# Reading a nanobody interface with a ribosomal protein acetyltransferase

A glutamate sat in the middle of this binding site, a charged side chain on a stretch of strands rich in aromatic and aliphatic residues. It belonged to the target, the [ribosomal protein bS18]-alanine N-acetyltransferase from Chloroflexota. The binder was a 123-residue nanobody. All structures and outcomes here were predicted by a model and remain unverified by experiment.

Target sequence: MSVEVRRMTLEDLPAVVELDALSFSLPWSERSFRFELTDNPVSRCWVAVAEEKIVGMIVAWLLADEAHIATLAIHPAYRRQGIARNLLTCALRQMSKEGAVGSFLEVREGNLPAQELYRQFGYQVVGRRKRYYKDTNEDAILMVLSTLDRFKT

Starting nanobody: QVKLEESGGGSVQAGGSLRLSCAASGHTYDGYVMGWFRQVPGKEREGVARILIGGDYTWYADSVRDRFTISQDNAKNTVYLQMNSLKLEDTAIYYCTLASNWLEAWLEELLVWGQGTQVTVSS

This is the structural model for those sequences.
């Protein structure tokens, strides 16, 4: 079984909205995803497709020379199969081609699997924001990948 | 209500240096972002530098990256912009800014703005 990573399209929105709602307690609305695809010039969005099904997605923003990872979700039935790694690799590689030299993100203090994924990519903790996530009052761990050189090919 | 007070602006010859300061009133929370924008009259504001308060991360615009340094004295709720090797095109009003997080620091409508301080570089 192979996984294809490709750009997100408007036709993907129903599946992306459903995926996001399965993955997060504060999911983005359909309108928010539509804005990213149609009205936000800095937005870069991809989906992962397996067996003709959308099984993952990533939304990122290219802000000058910095790639911001806004959200990354994998369908619960497809987790731990390297799909998140594939999405993140594709996004960072493409944004590096567009001029990104580093990447920033926020991640929940309690989301240890995501933190480990980012650490394996070379992200390092640079700070913490207390009570950042309003649903749980959880801290955000702030992480930076200071170079994208390994993605320049 | 947070207030930002800039100081250190003025006139300098090309090649010279200036140091801007910005003090935030009240307590600044770790994880907030302070920074500097500048505006040449008649042009849009542009970001110059940003620093993660209480953290270890900075950002610089390409036009200033090797010449300007942003730093913090967190105990004084103060950030500094050291501007070296100043050029004529650095002439602008410099505004201190405060954002609640790193993403919002890119969104001008969400920022707290200082009143601005004039920097003039002459030949």

Numbering runs sequentially along each chain and follows no antibody scheme. The glutamate was target E66, and it accepted hydrogen bonds from binder Y57 in CDR2 and W102 in CDR3. CDR2 also lay against target V126, L142 and V144, while CDR3 reached target W61, L63, A64, H68 and F104. Target R129 met CDR1 and the CDR3 backbone.

Each design made a change to the current lead, the best binder up to that point, and was compared with it.

## 1. N101S

Binder N101, in CDR3, only grazed target R129 and Y132. When N101S was introduced, the predicted complex was tighter, and this design became the current lead.

The serine settled against target Y132. Binder W102 also gained contact with target L142, and binder L103 with target H68 and F104, although binder Y57 lost touch with F104. The shorter side chain may have let CDR3 sit closer to the strands.

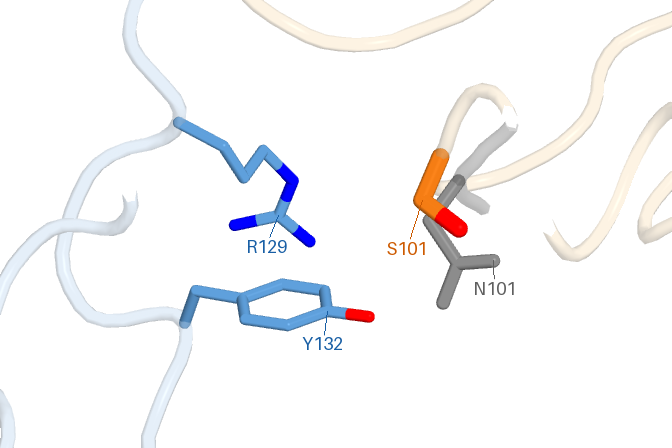
Binder change N101S beside target R129 and Y132, with the old side chain in gray, the new one in orange and target residues in blue. Here and below, any dashes link polar atoms that lie close in one sampled model; the text counts only contacts that most of the models share.

## 2. L52V

Binder L52, in CDR2, rested on target V126 and L142. The way I read the prediction, L52V was a large loss for binding.

The model could not place the variant reliably, leaving no new contacts to interpret. Valine is shorter than leucine and branches nearer the backbone, so it probably could not reach across this hydrophobic patch.

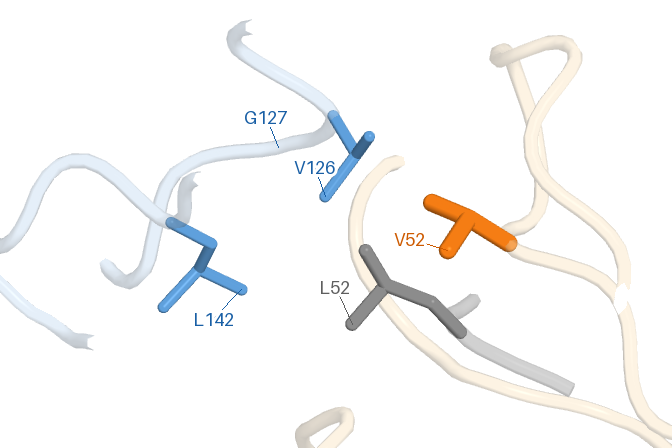
Binder change L52V with target V126, G127 and L142.

## 3. G55A

Binder G55, in CDR2, brushed target V126. With G55A, the nanobody was predicted to bind far more weakly than the current lead.

No trustworthy binding arrangement emerged. Glycine allows backbone angles that other residues resist, and it fits where there is no room for a side chain. Either property could explain why a single added methyl group was so costly.

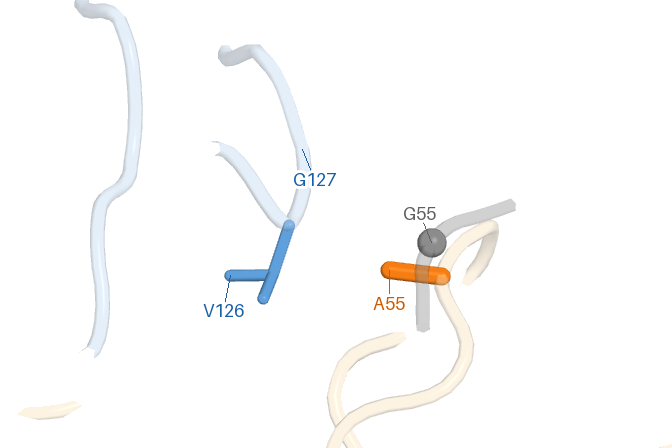
Binder change G55A with target V126 and G127.

## 4. D56V

Binder D56, in CDR2, formed a backbone-to-backbone hydrogen bond with target V126. Introducing D56V made the modelled complex much weaker.

The variant's position on the target was uncertain. Valine has the same backbone groups, but aspartate often stabilizes tight turns, so the old side chain may have held the loop in shape for that bond.

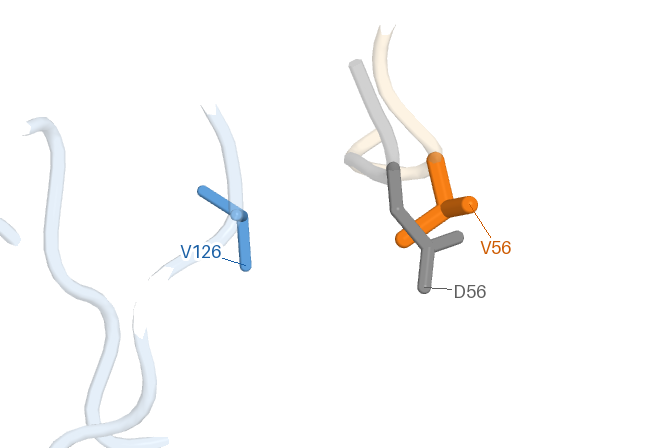
Binder change D56V near target V126, with the designs superimposed.

## 5. Y29D

Binder Y29, in CDR1, had no lasting contact with the target. Y29D came out as a predicted gain for binding and joined N101S in the current lead.

The aspartate made no lasting contact either. Binder Y57 regained target F104, while binder W102 lost target L142, binder L103 lost F104, and binder Y32 lost a hydrogen bond to target R129. These shifts did not explain the gain. A distant attraction to target R128 and R129 was one possibility.

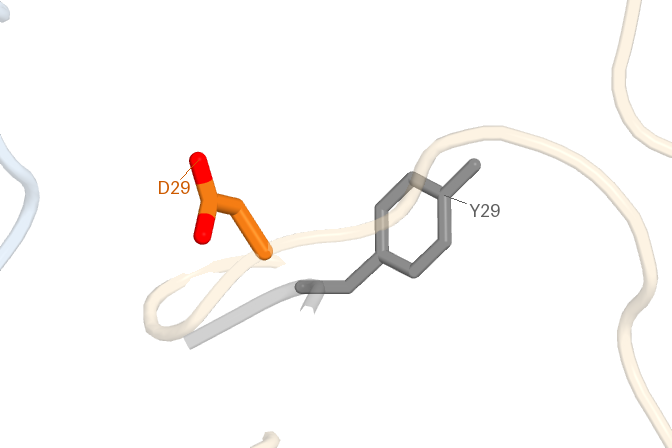
Binder change Y29D, with no target residue near enough to draw.

## 6. Y32D

Binder Y32, in CDR1, lay against target R129. The Y32D design was expected to bind about as strongly as the current lead, and the change was not kept.

The aspartate had no persistent contact with the target. Its negative charge, near an arginine, may have made up for the missing ring, although no salt bridge appeared.

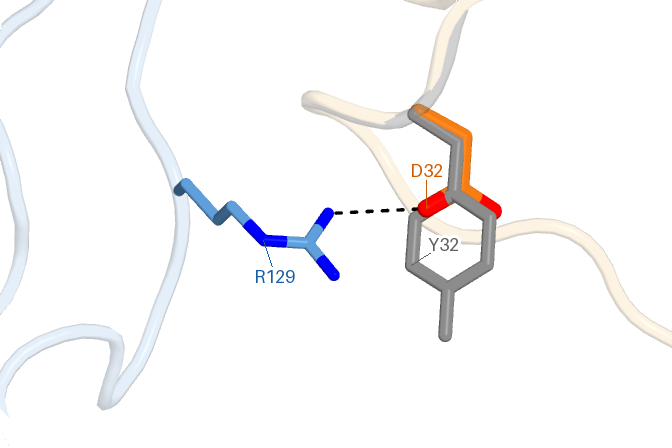
Binder change Y32D with target R129.

## 7. D56Y

This change returned to binder D56, whose backbone paired with that of target V126. With D56Y in place, the computed complex was far weaker.

Again the model found no dependable placement. A branched aliphatic residue and a large aromatic one had now fared alike, which suggested that the loop relied on something aspartate supplied, perhaps its turn geometry or its charge.

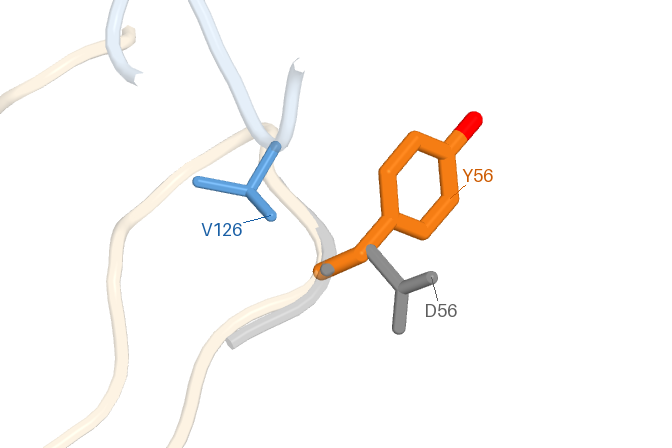
Binder change D56Y with target V126.

## 8. Y32I

The current lead still had binder Y32 leaning on target R129. As I read it, Y32I was a loss for predicted binding.

Isoleucine made only glancing contact with R129. An aromatic face can lie against an arginine, and a carboxylate can attract it. Isoleucine offers neither, which might be why it cost something where aspartate had not.

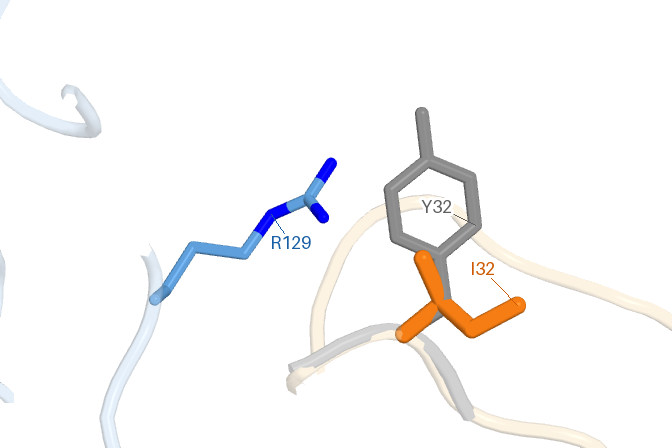
Binder change Y32I with target R129.

## 9. G55P

Binder G55 lightly touched target V126 and G127. The G55P design was modelled as binding much more weakly than the current lead.

The nanobody took a different pose, with the proline against target V42, outside the original site. Both alanine and proline add bulk and restrict the backbone, so the original arrangement probably depended on glycine's small size or flexibility.

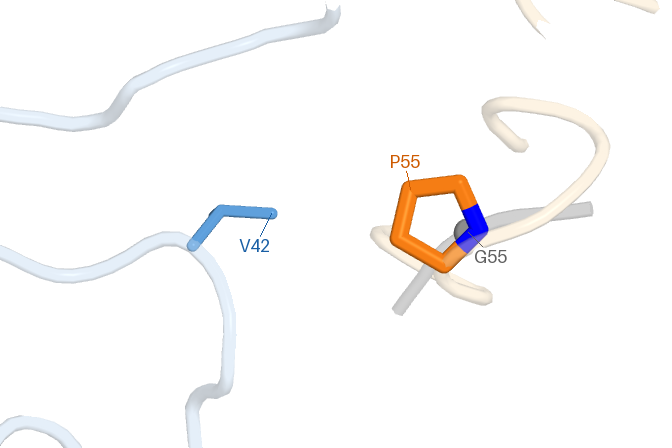
Binder change G55P with target V42, with the designs superimposed.

## 10. T28I

Binder T28, in CDR1, made no regular contact with the target. Once T28I was introduced, the complex was predicted to be tighter, and the change was carried forward with N101S and Y29D.

The isoleucine also stayed clear of the target, so the contacts offered no explanation. An indirect effect on the shape of CDR1 was conceivable.

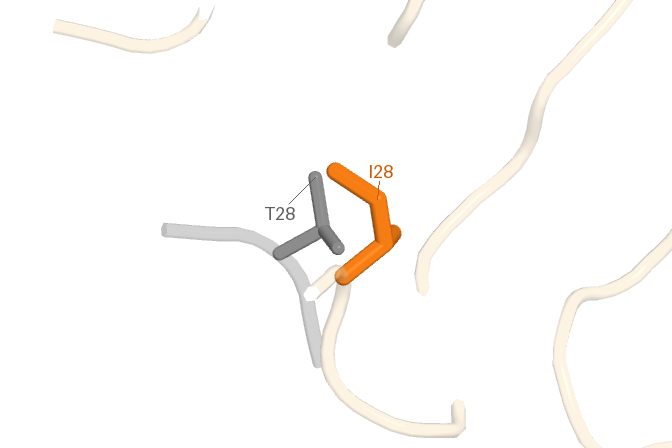
Binder change T28I, with no target residue in drawing range.

## 11. W106T

In the current lead, binder W106 in CDR3 covered target L63, A64 and E66 and hydrogen-bonded to E66. I read W106T as a predicted loss for binding.

Threonine just skimmed L63. Around target E66, binder R50 gained a salt bridge and binder W59 made contact, while binder Y57 and W102 no longer pressed against it. The new salt bridge apparently could not repay the loss of the broad indole surface.

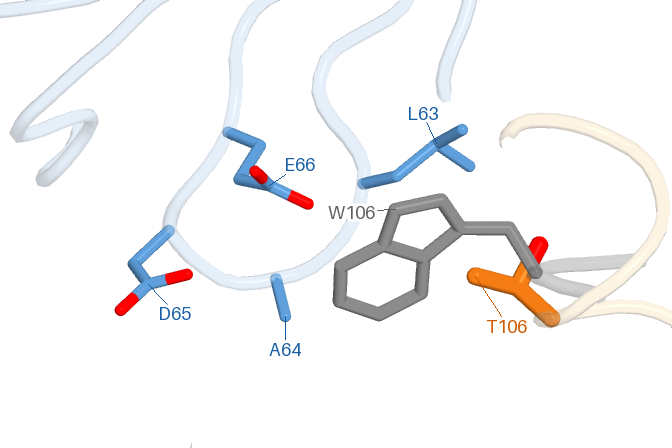
Binder change W106T with target L63, A64, D65 and E66.

## 12. Y57L

Binder Y57 hydrogen-bonded to target E66 and nestled against E66, F104, V126 and V144. With Y57L, the binder was expected to bind far more weakly than the current lead.

The model gave no credible pose. Tyrosine likely suited this spot because its ring covered hydrophobic residues while its hydroxyl served the glutamate. Leucine removed both ring and hydroxyl, so their contributions could not be separated.

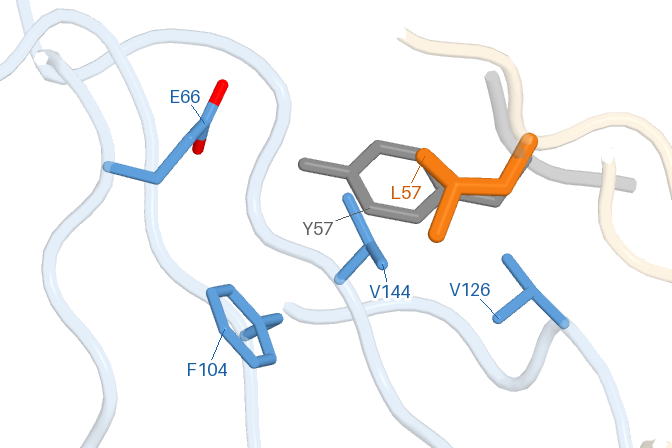
Binder change Y57L with target E66, F104, V126 and V144.

## 13. D30E

Binder D30, in CDR1, was in faint contact with target R128 and R129. When D30E was introduced, the modelled complex was essentially no different, and the current lead stayed as it was.

The longer glutamate lay against R128. The charge was unchanged, and the added contact, probably exposed to solvent, seemed to be worth little.

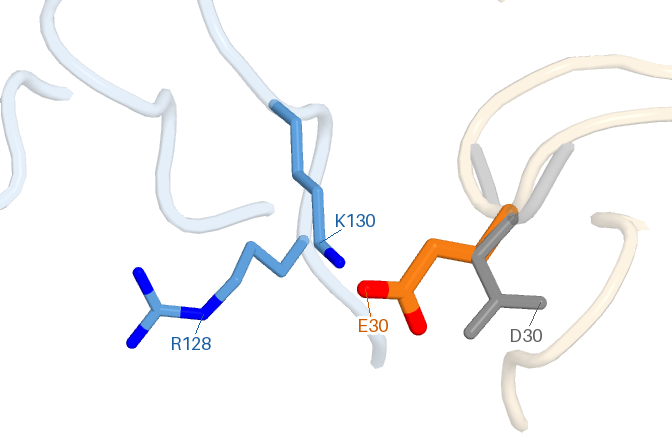
Binder change D30E with target R128 and K130.

## 14. W106G

Binder W106 still spanned target L63, A64 and E66, with its hydrogen bond to E66. W106G was, by the prediction, a loss for binding.

Glycine held no contact with the target. Binder W59 picked up target E66 and binder L103 picked up target L63, evidently without filling the gap. Together with the threonine result, this suggested that the position benefited from a large side chain.

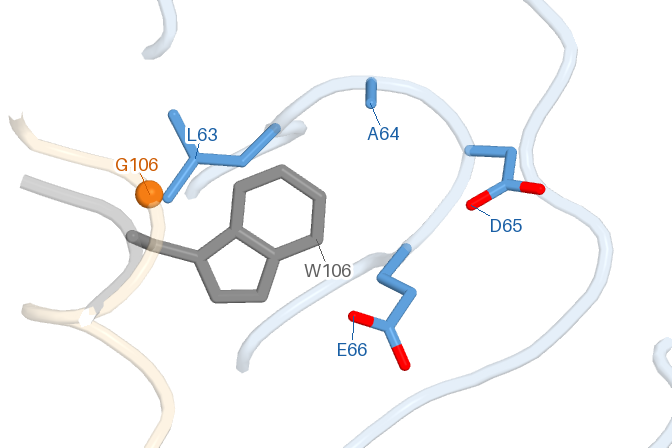
Binder change W106G with target L63, A64, D65 and E66.

## 15. L103Y

Binder L103, in CDR3, sat against target W61. The L103Y design was predicted to bind more strongly than the current lead and replaced it.

Tyrosine kept the contact with W61 and extended to target L63, while binder W106 lost its hydrogen bond to target E66. The larger ring probably covered this hydrophobic surface well enough to outweigh that loss.

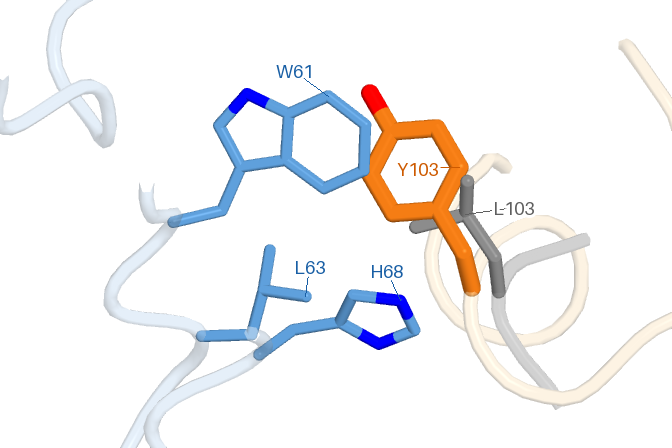
Binder change L103Y with target W61, L63 and H68.

## The final design

The best design overall carried T28I+Y29D+N101S+L103Y. It was predicted to bind far better than the starting nanobody, with a confidently modelled interface.

Final nanobody: QVKLEESGGGSVQAGGSLRLSCAASGHIDDGYVMGWFRQVPGKEREGVARILIGGDYTWYADSVRDRFTISQDNAKNTVYLQMNSLKLEDTAIYYCTLASSWYEAWLEELLVWGQGTQVTVSS

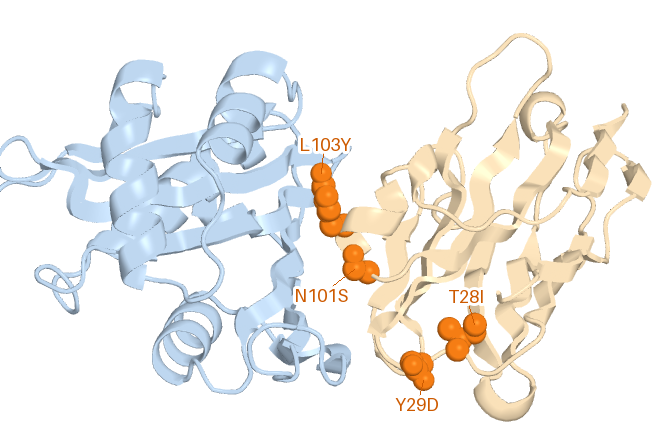
The whole final complex, with the target in pale blue, the binder in pale orange and the side chains that differ from the start as orange spheres.

## What this target wants from a binder

The predictions favor an intact CDR2 above all: leucine at binder position 52 over target V126 and L142, glycine at 55, aspartate at 56 with its backbone paired to V126, and tyrosine at 57 linking target E66 to its hydrophobic neighbors. Even conservative changes here are best avoided.

In CDR3, they favor a small serine at 101, tyrosine at 103 over target W61 and L63, and tryptophan at 106 over target L63 and A64, where small side chains fared worse. Several other binder contacts persisted but were never tested: W102 with target E66 and F104, the S100 backbone with target R129, and W59 and R65 with target D65.

CDR1 appears more forgiving. Facing target R129, the predictions accept tyrosine or aspartate at 32 but disfavor isoleucine, and either acidic residue serves at 30. They also favor isoleucine at 28 and aspartate at 29, for reasons that direct contacts did not reveal.